The surface covered by the binder was a patch of strand, loop and helix on a bacterial BrnT family toxin, where exposed backbone and charged side chains lay beside hydrophobic ones. The binder was a 124-residue nanobody, numbered here sequentially rather than by an antibody scheme. All structures and binding effects were model predictions, and experiments might show otherwise.

Target sequence: MDCEFDPQKSAINKEKHGIDFIEAQQLWQDITALEVPARSETEERYALIAFYNCKIWTVIFTRREGKIRIISCRRARDGEKKAYHNS

Starting nanobody: EVQLVESGGGVVQPGGSLRLSCAASGFRFRGITMEWVRQAPGKGPEWVSSITFDGSYKLYADSVKGRFTISRDNSKNTLYLQMNSLRPEDTALYYCARGPAFSLSGGGGGFGYSSQGTLVTVSS

Computed backbone of the complex, before any changes:
Amino acid sequence: MDCEFDPQKSAINKEKHGIDFIEAQQLWQDITALEVPARSETEERYALIAFYNCKIWTVIFTRREGKIRIISCRRARDGEKKAYHNS
Amino acid sequence: EVQLVESGGGVVQPGGSLRLSCAASGFRFRGITMEWVRQAPGKGPEWVSSITFDGSYKLYADSVKGRFTISRDNSKNTLYLQMNSLRPEDTALYYCARGPAFSLSGGGGGFGYSSQGTLVTVSS
């Protein structure tokens, strides 16, 4: 996968949410993953809602020139879980 | 099980057109980005184009911009690539993939399985 990220933000995300951005790339292995638009003030962002390690996660990312950039990854919110299961 | 079946390849002369199709099953097609990747004889895979889950955003490699158009029909679980103004350097085996399919560092990404790809040969 063509992926980039800020290593310092990845480490902070691990401390805060229990997952770093290397591990978050595994969310794309879920064949029932669901992409949705995510809000941003300055760029188009997307969320991937996916099952990994017995939990549903939401990774926020952006796209540029065939690559993705992971911005954050956290446990899915209730509405995101509903969208994932209902789709 | 994930299946991706490409079709529409063939032999064409330079300047010709082809439309590739990819029939998808075994995953949530309408919930994920889809991509085209090609592999020329004796070369590594090259990303060609991507389309977001709803078709609202499309990306192209510089080598194909203005000549190729990616599209999808989520009601039919089908991905397309319209190839116009074909050149000999477009000769390759074309694969569709559940995106992102292309890996920089072996970390993996979302994969669809491709059984064969579809061969495009552009020659005079």

At the start, binder R28 and G31 paired their backbones with target I31 and E35, respectively, while binder W47 rested against target E65 and G66. Each round mutated the best design so far, called the reference, and was judged against it.

Once R98→L was in the sequence, in round 1, predicted affinity was lower. The arginine had donated hydrogen bonds to the backbone of target W28 and D30, which a leucine side chain cannot do. That loss was a plausible cause, although the variant could not be placed reliably on the target.

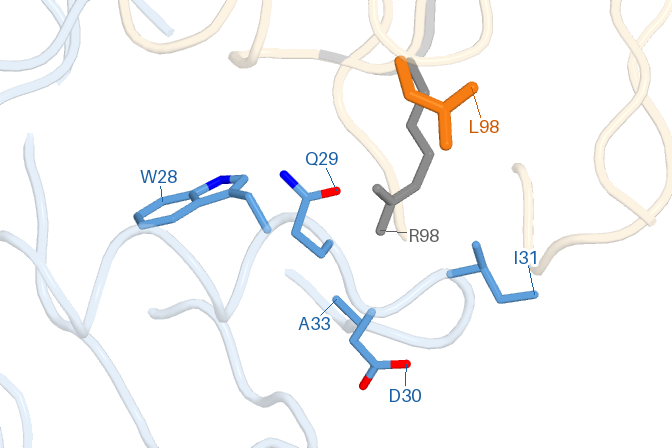
R98→L overlaid on the earlier pose near target W28 and D30, with the old side chain gray, the new one orange and target residues blue. Dashes in these pictures mark polar contacts in a single prediction; only those that persist from model to model count as bonds in the text.

In round 2, T33→R weakened predicted binding. The threonine had hydrogen-bonded to target E35 and R63, and the variant had no dependable pose. Arginine was probably too long for this space, and would have brought a positive charge near target R63.

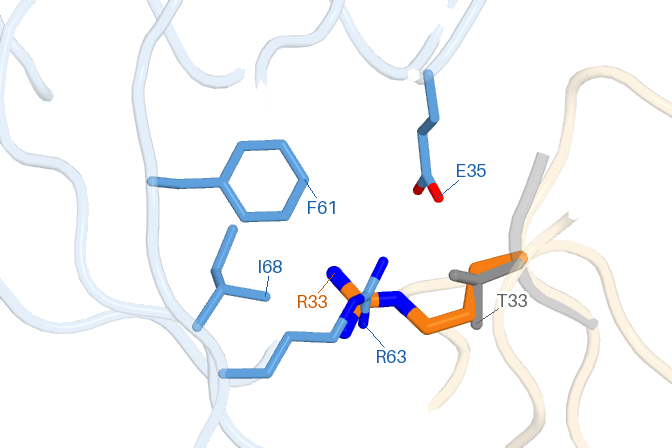
T33→R overlaid on the earlier pose, with target E35, F61, R63 and I68.

The net result of F27→Y + R98→Y in round 3 was poorer predicted binding. Binder F27 had rested on target I31, but the new contacts were uncertain. Losing the backbone bonds made by binder R98 may again have mattered, though the two mutations were not separated.

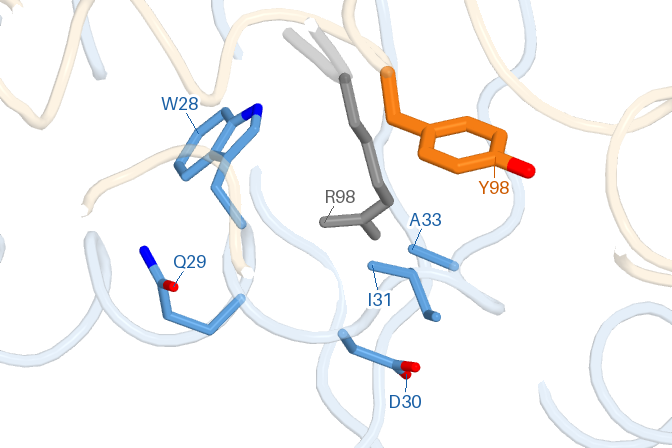
R98→Y beside target W28, D30 and I31.

In round 4, the T33→S + S103→A variant outperformed the reference in computed binding and replaced it. Serine 33 kept the hydrogen bond to target R63 and engaged target E35 through its own backbone. Binder S103 had only grazed target M1 and D2, whereas alanine paired backbones with D2 and packed against both D2 and target K67. Smaller side chains may have let the main chain settle closer at either site.

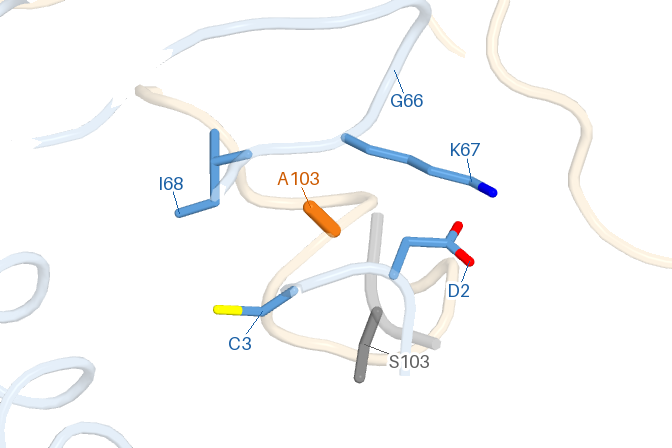
S103→A near target D2 and K67, with the old binder overlaid on the new pose.

With S33→T + T52→S in place in round 5, expected affinity fell. Threonine 33 regained side-chain contacts with target E35 and R63, but serine 52 gave up packing against target Y46 and merely brushed R63. Binder F102 also took over from binder L104 against target Q25 and W28. The lost Y46 contact was one possible cause among these changes.

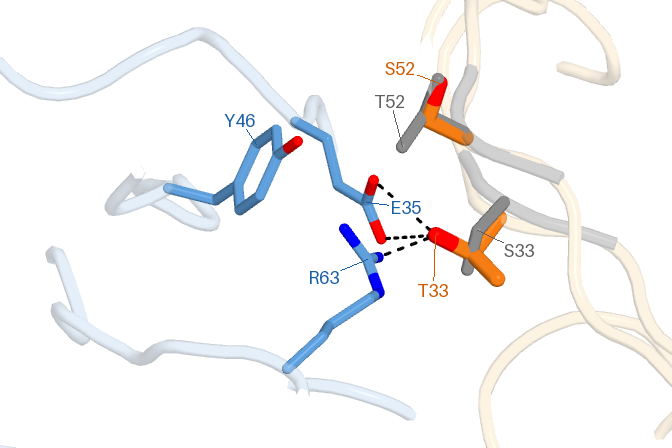
S33→T + T52→S among target E35, Y46 and R63.

F53→P improved predicted binding in round 6 and was carried forward. Phenylalanine had lain across target E35, V36 and P37. Proline touched only E35, to which binder S33 gained a side-chain hydrogen bond. Because proline restricts the backbone, it may have held the loop in a shape that mattered more than the lost packing.

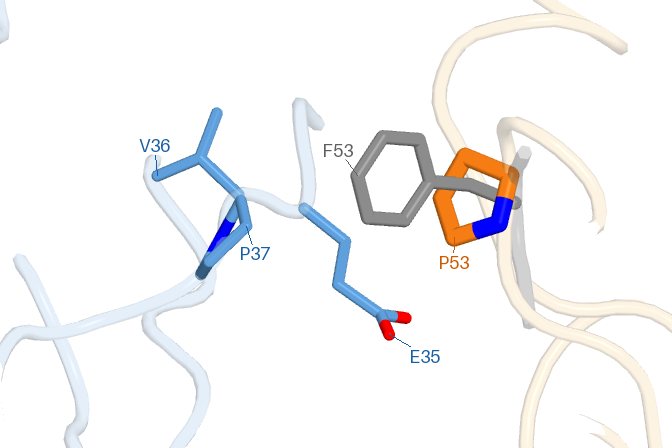
F53→P beside target E35, V36 and P37.

For S33→K + P53→V + G106→Y, in round 7, the outcome was far poorer predicted binding. Binder S33 and P53 had both met target E35, and the backbone of binder G106 had bonded to target D2. No trustworthy pose emerged, but lysine at 33 may have crowded its site, as suspected for arginine.

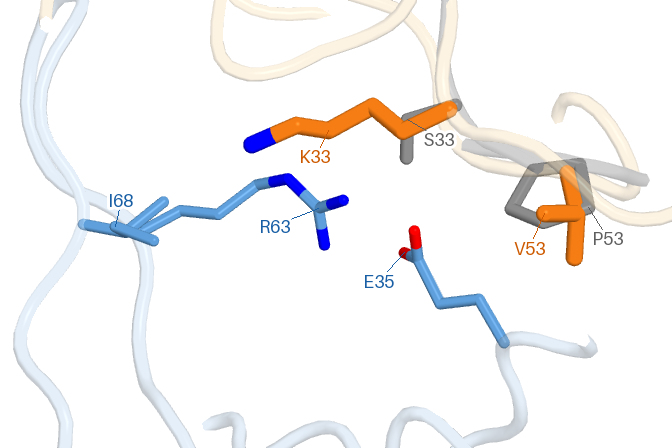
S33→K + P53→V overlaid on the earlier pose, with target E35, R63 and I68.

The F27→Y + R28→L + I32→N variant of round 8 fell far short of the reference in modelled binding. Binder F27 had packed against target I31, binder I32 had made only glancing contacts, and binder R28 had bonded to the backbone of target T32 and Y84. A leucine side chain cannot supply those bonds, though without a reliable structure no single mutation could be blamed.

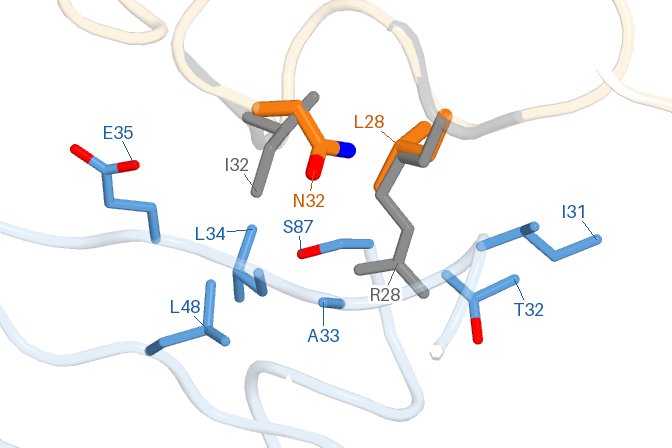
R28→L + I32→N overlaid on the earlier pose, near target I31, T32, L48 and S87.

After F27→W + L104→I + Y113→F entered the sequence in round 9, predicted affinity was lower. Tryptophan still covered target I31, and binder position 113 made no lasting contact either way. Isoleucine 104 kept target W28 but lost Q25, and binder A103 left target K67. This looser fit may have outweighed new packing between binder I32 and target L48.

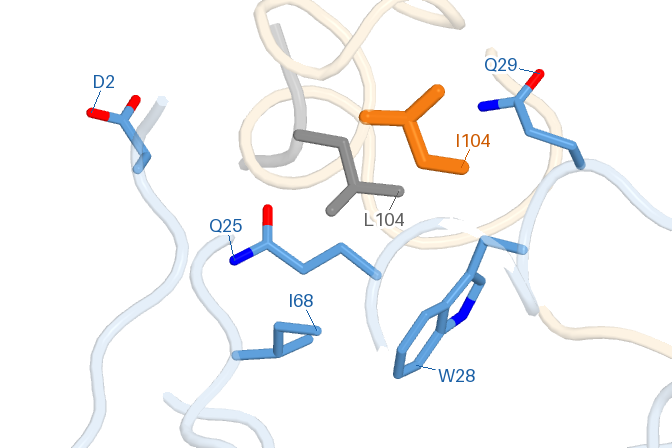
L104→I beside target Q25, W28 and I68.

In round 10, G26→W + Y57→F + G106→F greatly weakened computed binding. Binder G26 and Y57 had lightly touched target I31 and Y46, respectively, while binder G106 had bonded to target D2. The variant's placement was unresolved, but exchanging flexible glycines for large rings could have distorted the loops.

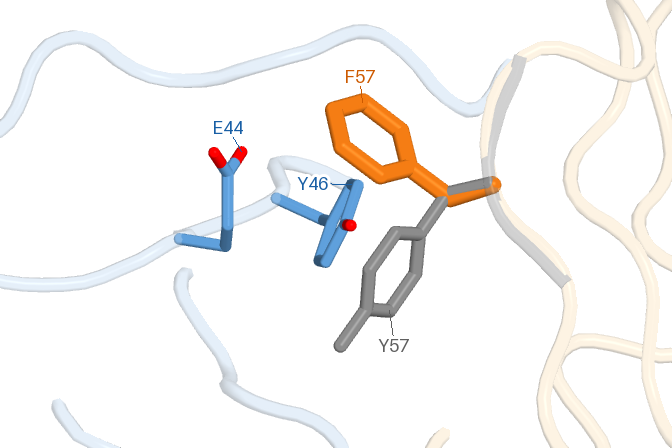
Y57→F overlaid on the earlier pose, with target E44 and Y46.

The verdict on Y57→N + P100→A + S105→R in round 11 was improved predicted binding, and this variant became the reference. Asparagine turned a faint contact with target Y46 into a hydrogen bond, alanine preserved packing against target W28 and I68, and arginine formed a salt bridge with target D2, which serine had scarcely reached. Binder L104 also gained target I68, and the backbones of binder G108 and G110 bonded to target Q26 and Q29. Better polar pairing was a reasonable explanation, but the credit belonged to the set.

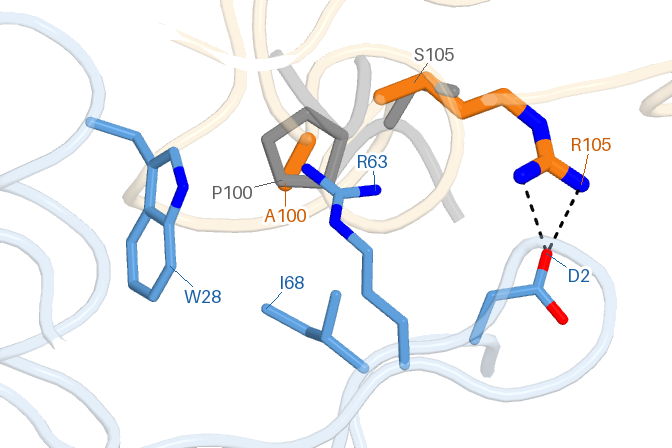
P100→A + S105→R with target D2, W28, R63 and I68.

In round 12, the S33→Y + N57→I variant was predicted to underperform the reference by a wide margin. The replaced side chains had hydrogen-bonded to target E35 and Y46, and no credible pose was found without them. Isoleucine offers no such bond, and tyrosine fitted the pattern of large residues faring poorly at binder position 33.

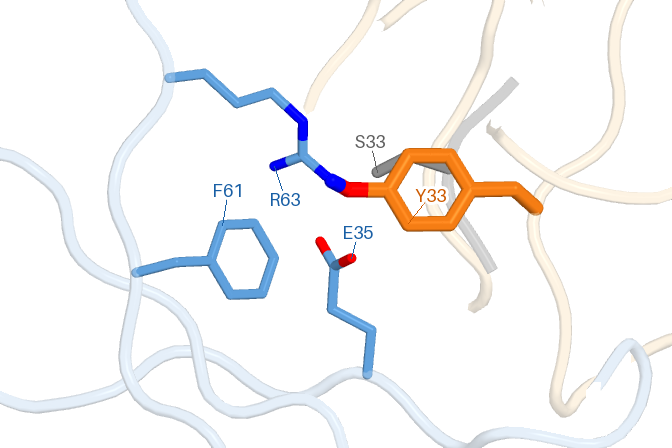
S33→Y beside target E35, F61 and R63.

Once K58→P was introduced in round 13, expected affinity was about the same, and the reference stood. Neither residue held a steady contact with the target. The bond from binder G110 to target Q29 disappeared at no evident cost.

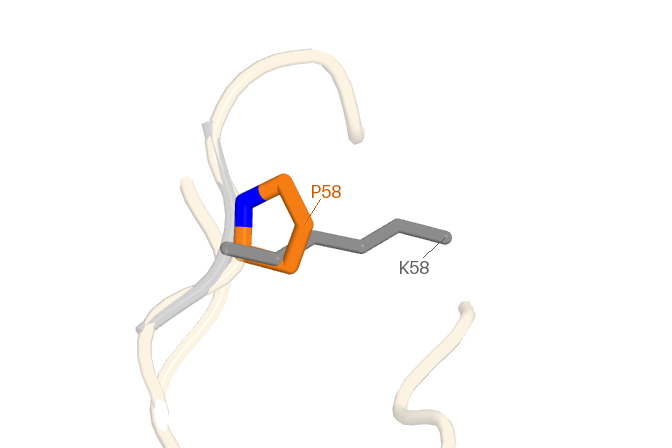
K58→P, with no target residue near enough to draw.

G106→S had little effect on predicted binding in round 14 and was not kept. In this reference the glycine no longer engaged the target consistently, and neither did serine. Binder G110 again lost its bond.

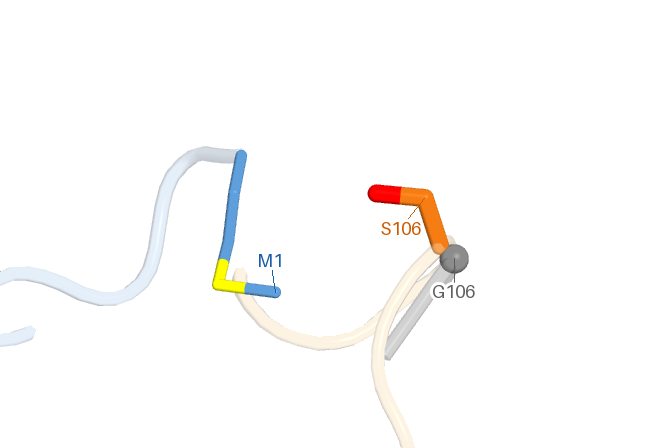
G106→S near target M1.

The upshot of G31→D + P53→E in round 15 was much poorer modelled binding. Both original residues had contacted target E35, so the mutations would have placed two carboxylates beside a third. Repulsion was a likely cause, although the model gave no firm pose to support it.

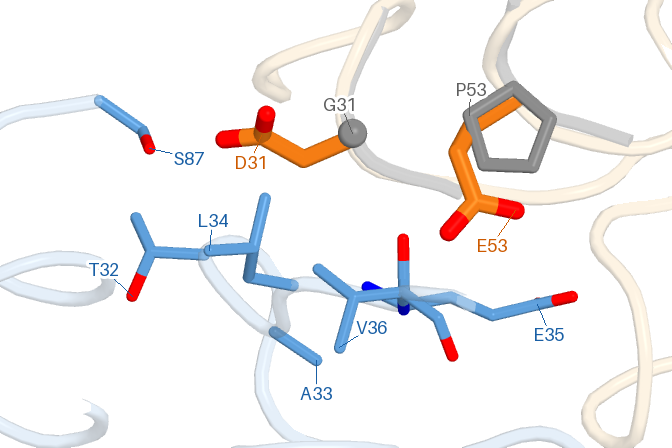
G31→D + P53→E overlaid on the earlier pose, near target L34, E35 and V36.

In round 16, the N57→K variant roughly matched the reference in computed binding and was not adopted. Lysine traded the hydrogen bond with target Y46 for packing and a salt bridge with target E44, while the binder G110 bond lapsed. Either polar partner apparently served about equally well.

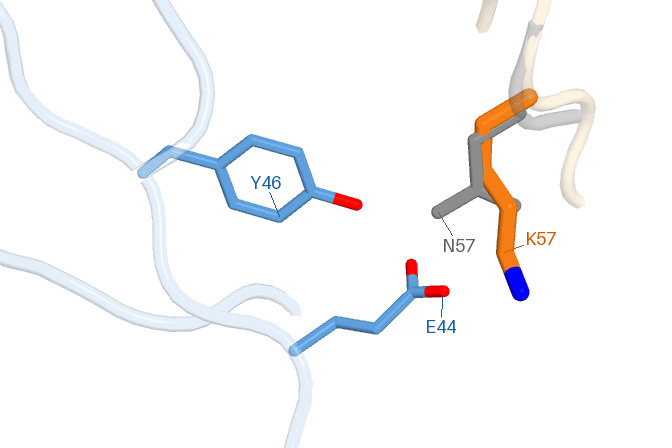
N57→K with target E44 and Y46.

With F27→I + G31→H in the sequence in round 17, predicted affinity dropped. Histidine kept the backbone pairing with target E35 and added packing against target L34 and S87. Isoleucine, however, hardly reached target I31, and although binder V2 now packed there, binder R28 lost its backbone pairing with that residue. The binder G110 bond also went, but the weaker hold on target I31 seemed the likelier cause.

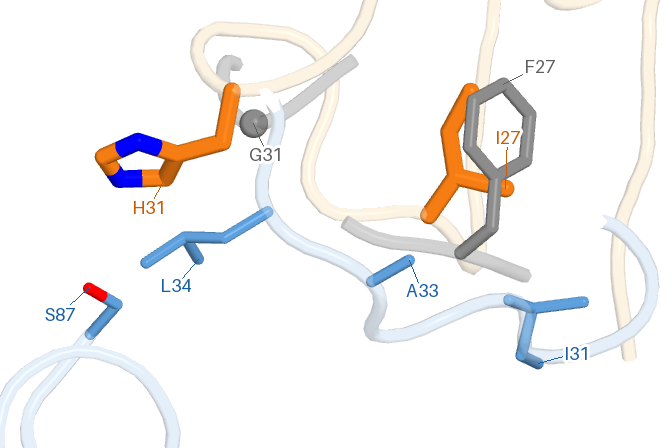
F27→I + G31→H beside target I31, L34 and S87.

In round 18, A100→V + G109→L left predicted binding essentially unchanged, and the reference was retained. Valine packed against target W28 and I68 as alanine had, while leucine lost glycine's light contacts with the target helix around Q25 to Q29. The bonds from binder G108 and G110 to that helix vanished too, suggesting that they contributed little.

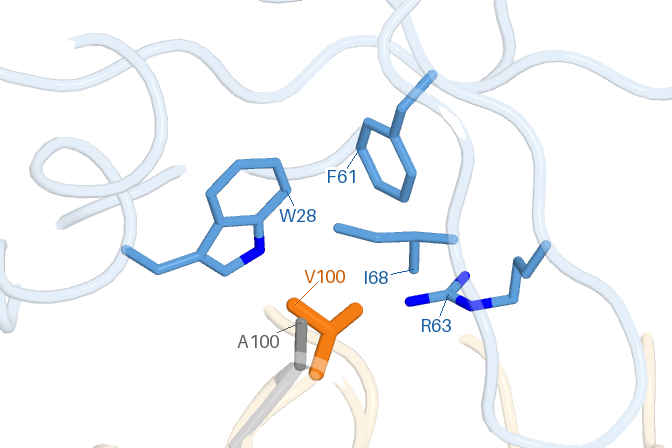
A100→V among target W28, F61, R63 and I68.

The best design overall was therefore that of round 11, carrying T33→S + F53→P + Y57→N + P100→A + S103→A + S105→R. Its interface was modelled with confidence, and its predicted binding was far better than that of the start.

Final sequence: EVQLVESGGGVVQPGGSLRLSCAASGFRFRGISMEWVRQAPGKGPEWVSSITPDGSNKLYADSVKGRFTISRDNSKNTLYLQMNSLRPEDTALYYCARGAAFALRGGGGGFGYSSQGTLVTVSS

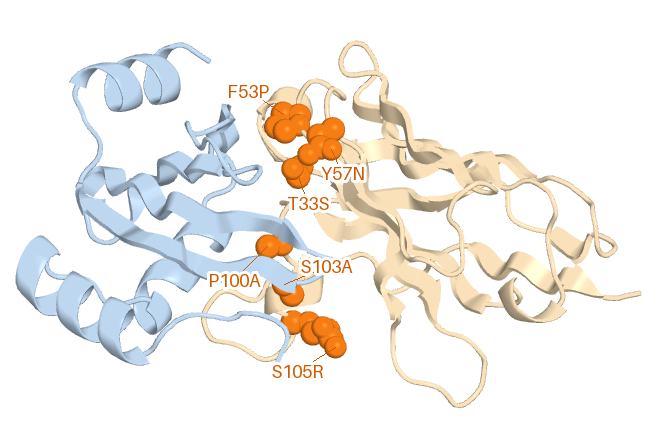
The whole final complex, with the target pale blue, the binder pale orange and side chains that differ from the start as orange spheres.

Taken together, the predictions favored a binder that satisfied the target's exposed backbone, with arginines at binder positions 28 and 98, supported by F27 against target I31 and G31 paired with target E35. Of these, only R98 was tested alone. Around target E35 and Y46 they favored compact binder residues, namely serine at 33, threonine at 52 and proline at 53, with asparagine or lysine at 57 to reach target Y46 or E44.

In the binder's long third loop, the preferred residues were alanine or valine at 100, alanine at 103 and leucine at 104, which between them covered target W28 and I68, together with arginine at 105 opposite target D2. Binder positions 58, 106 and 109 tolerated some change without predicted gain. The predictions argued against bulk at binder position 33 and, on the evidence of combined mutations only, against acidic residues near target E35 and large aromatic rings in place of binder G26 or G106.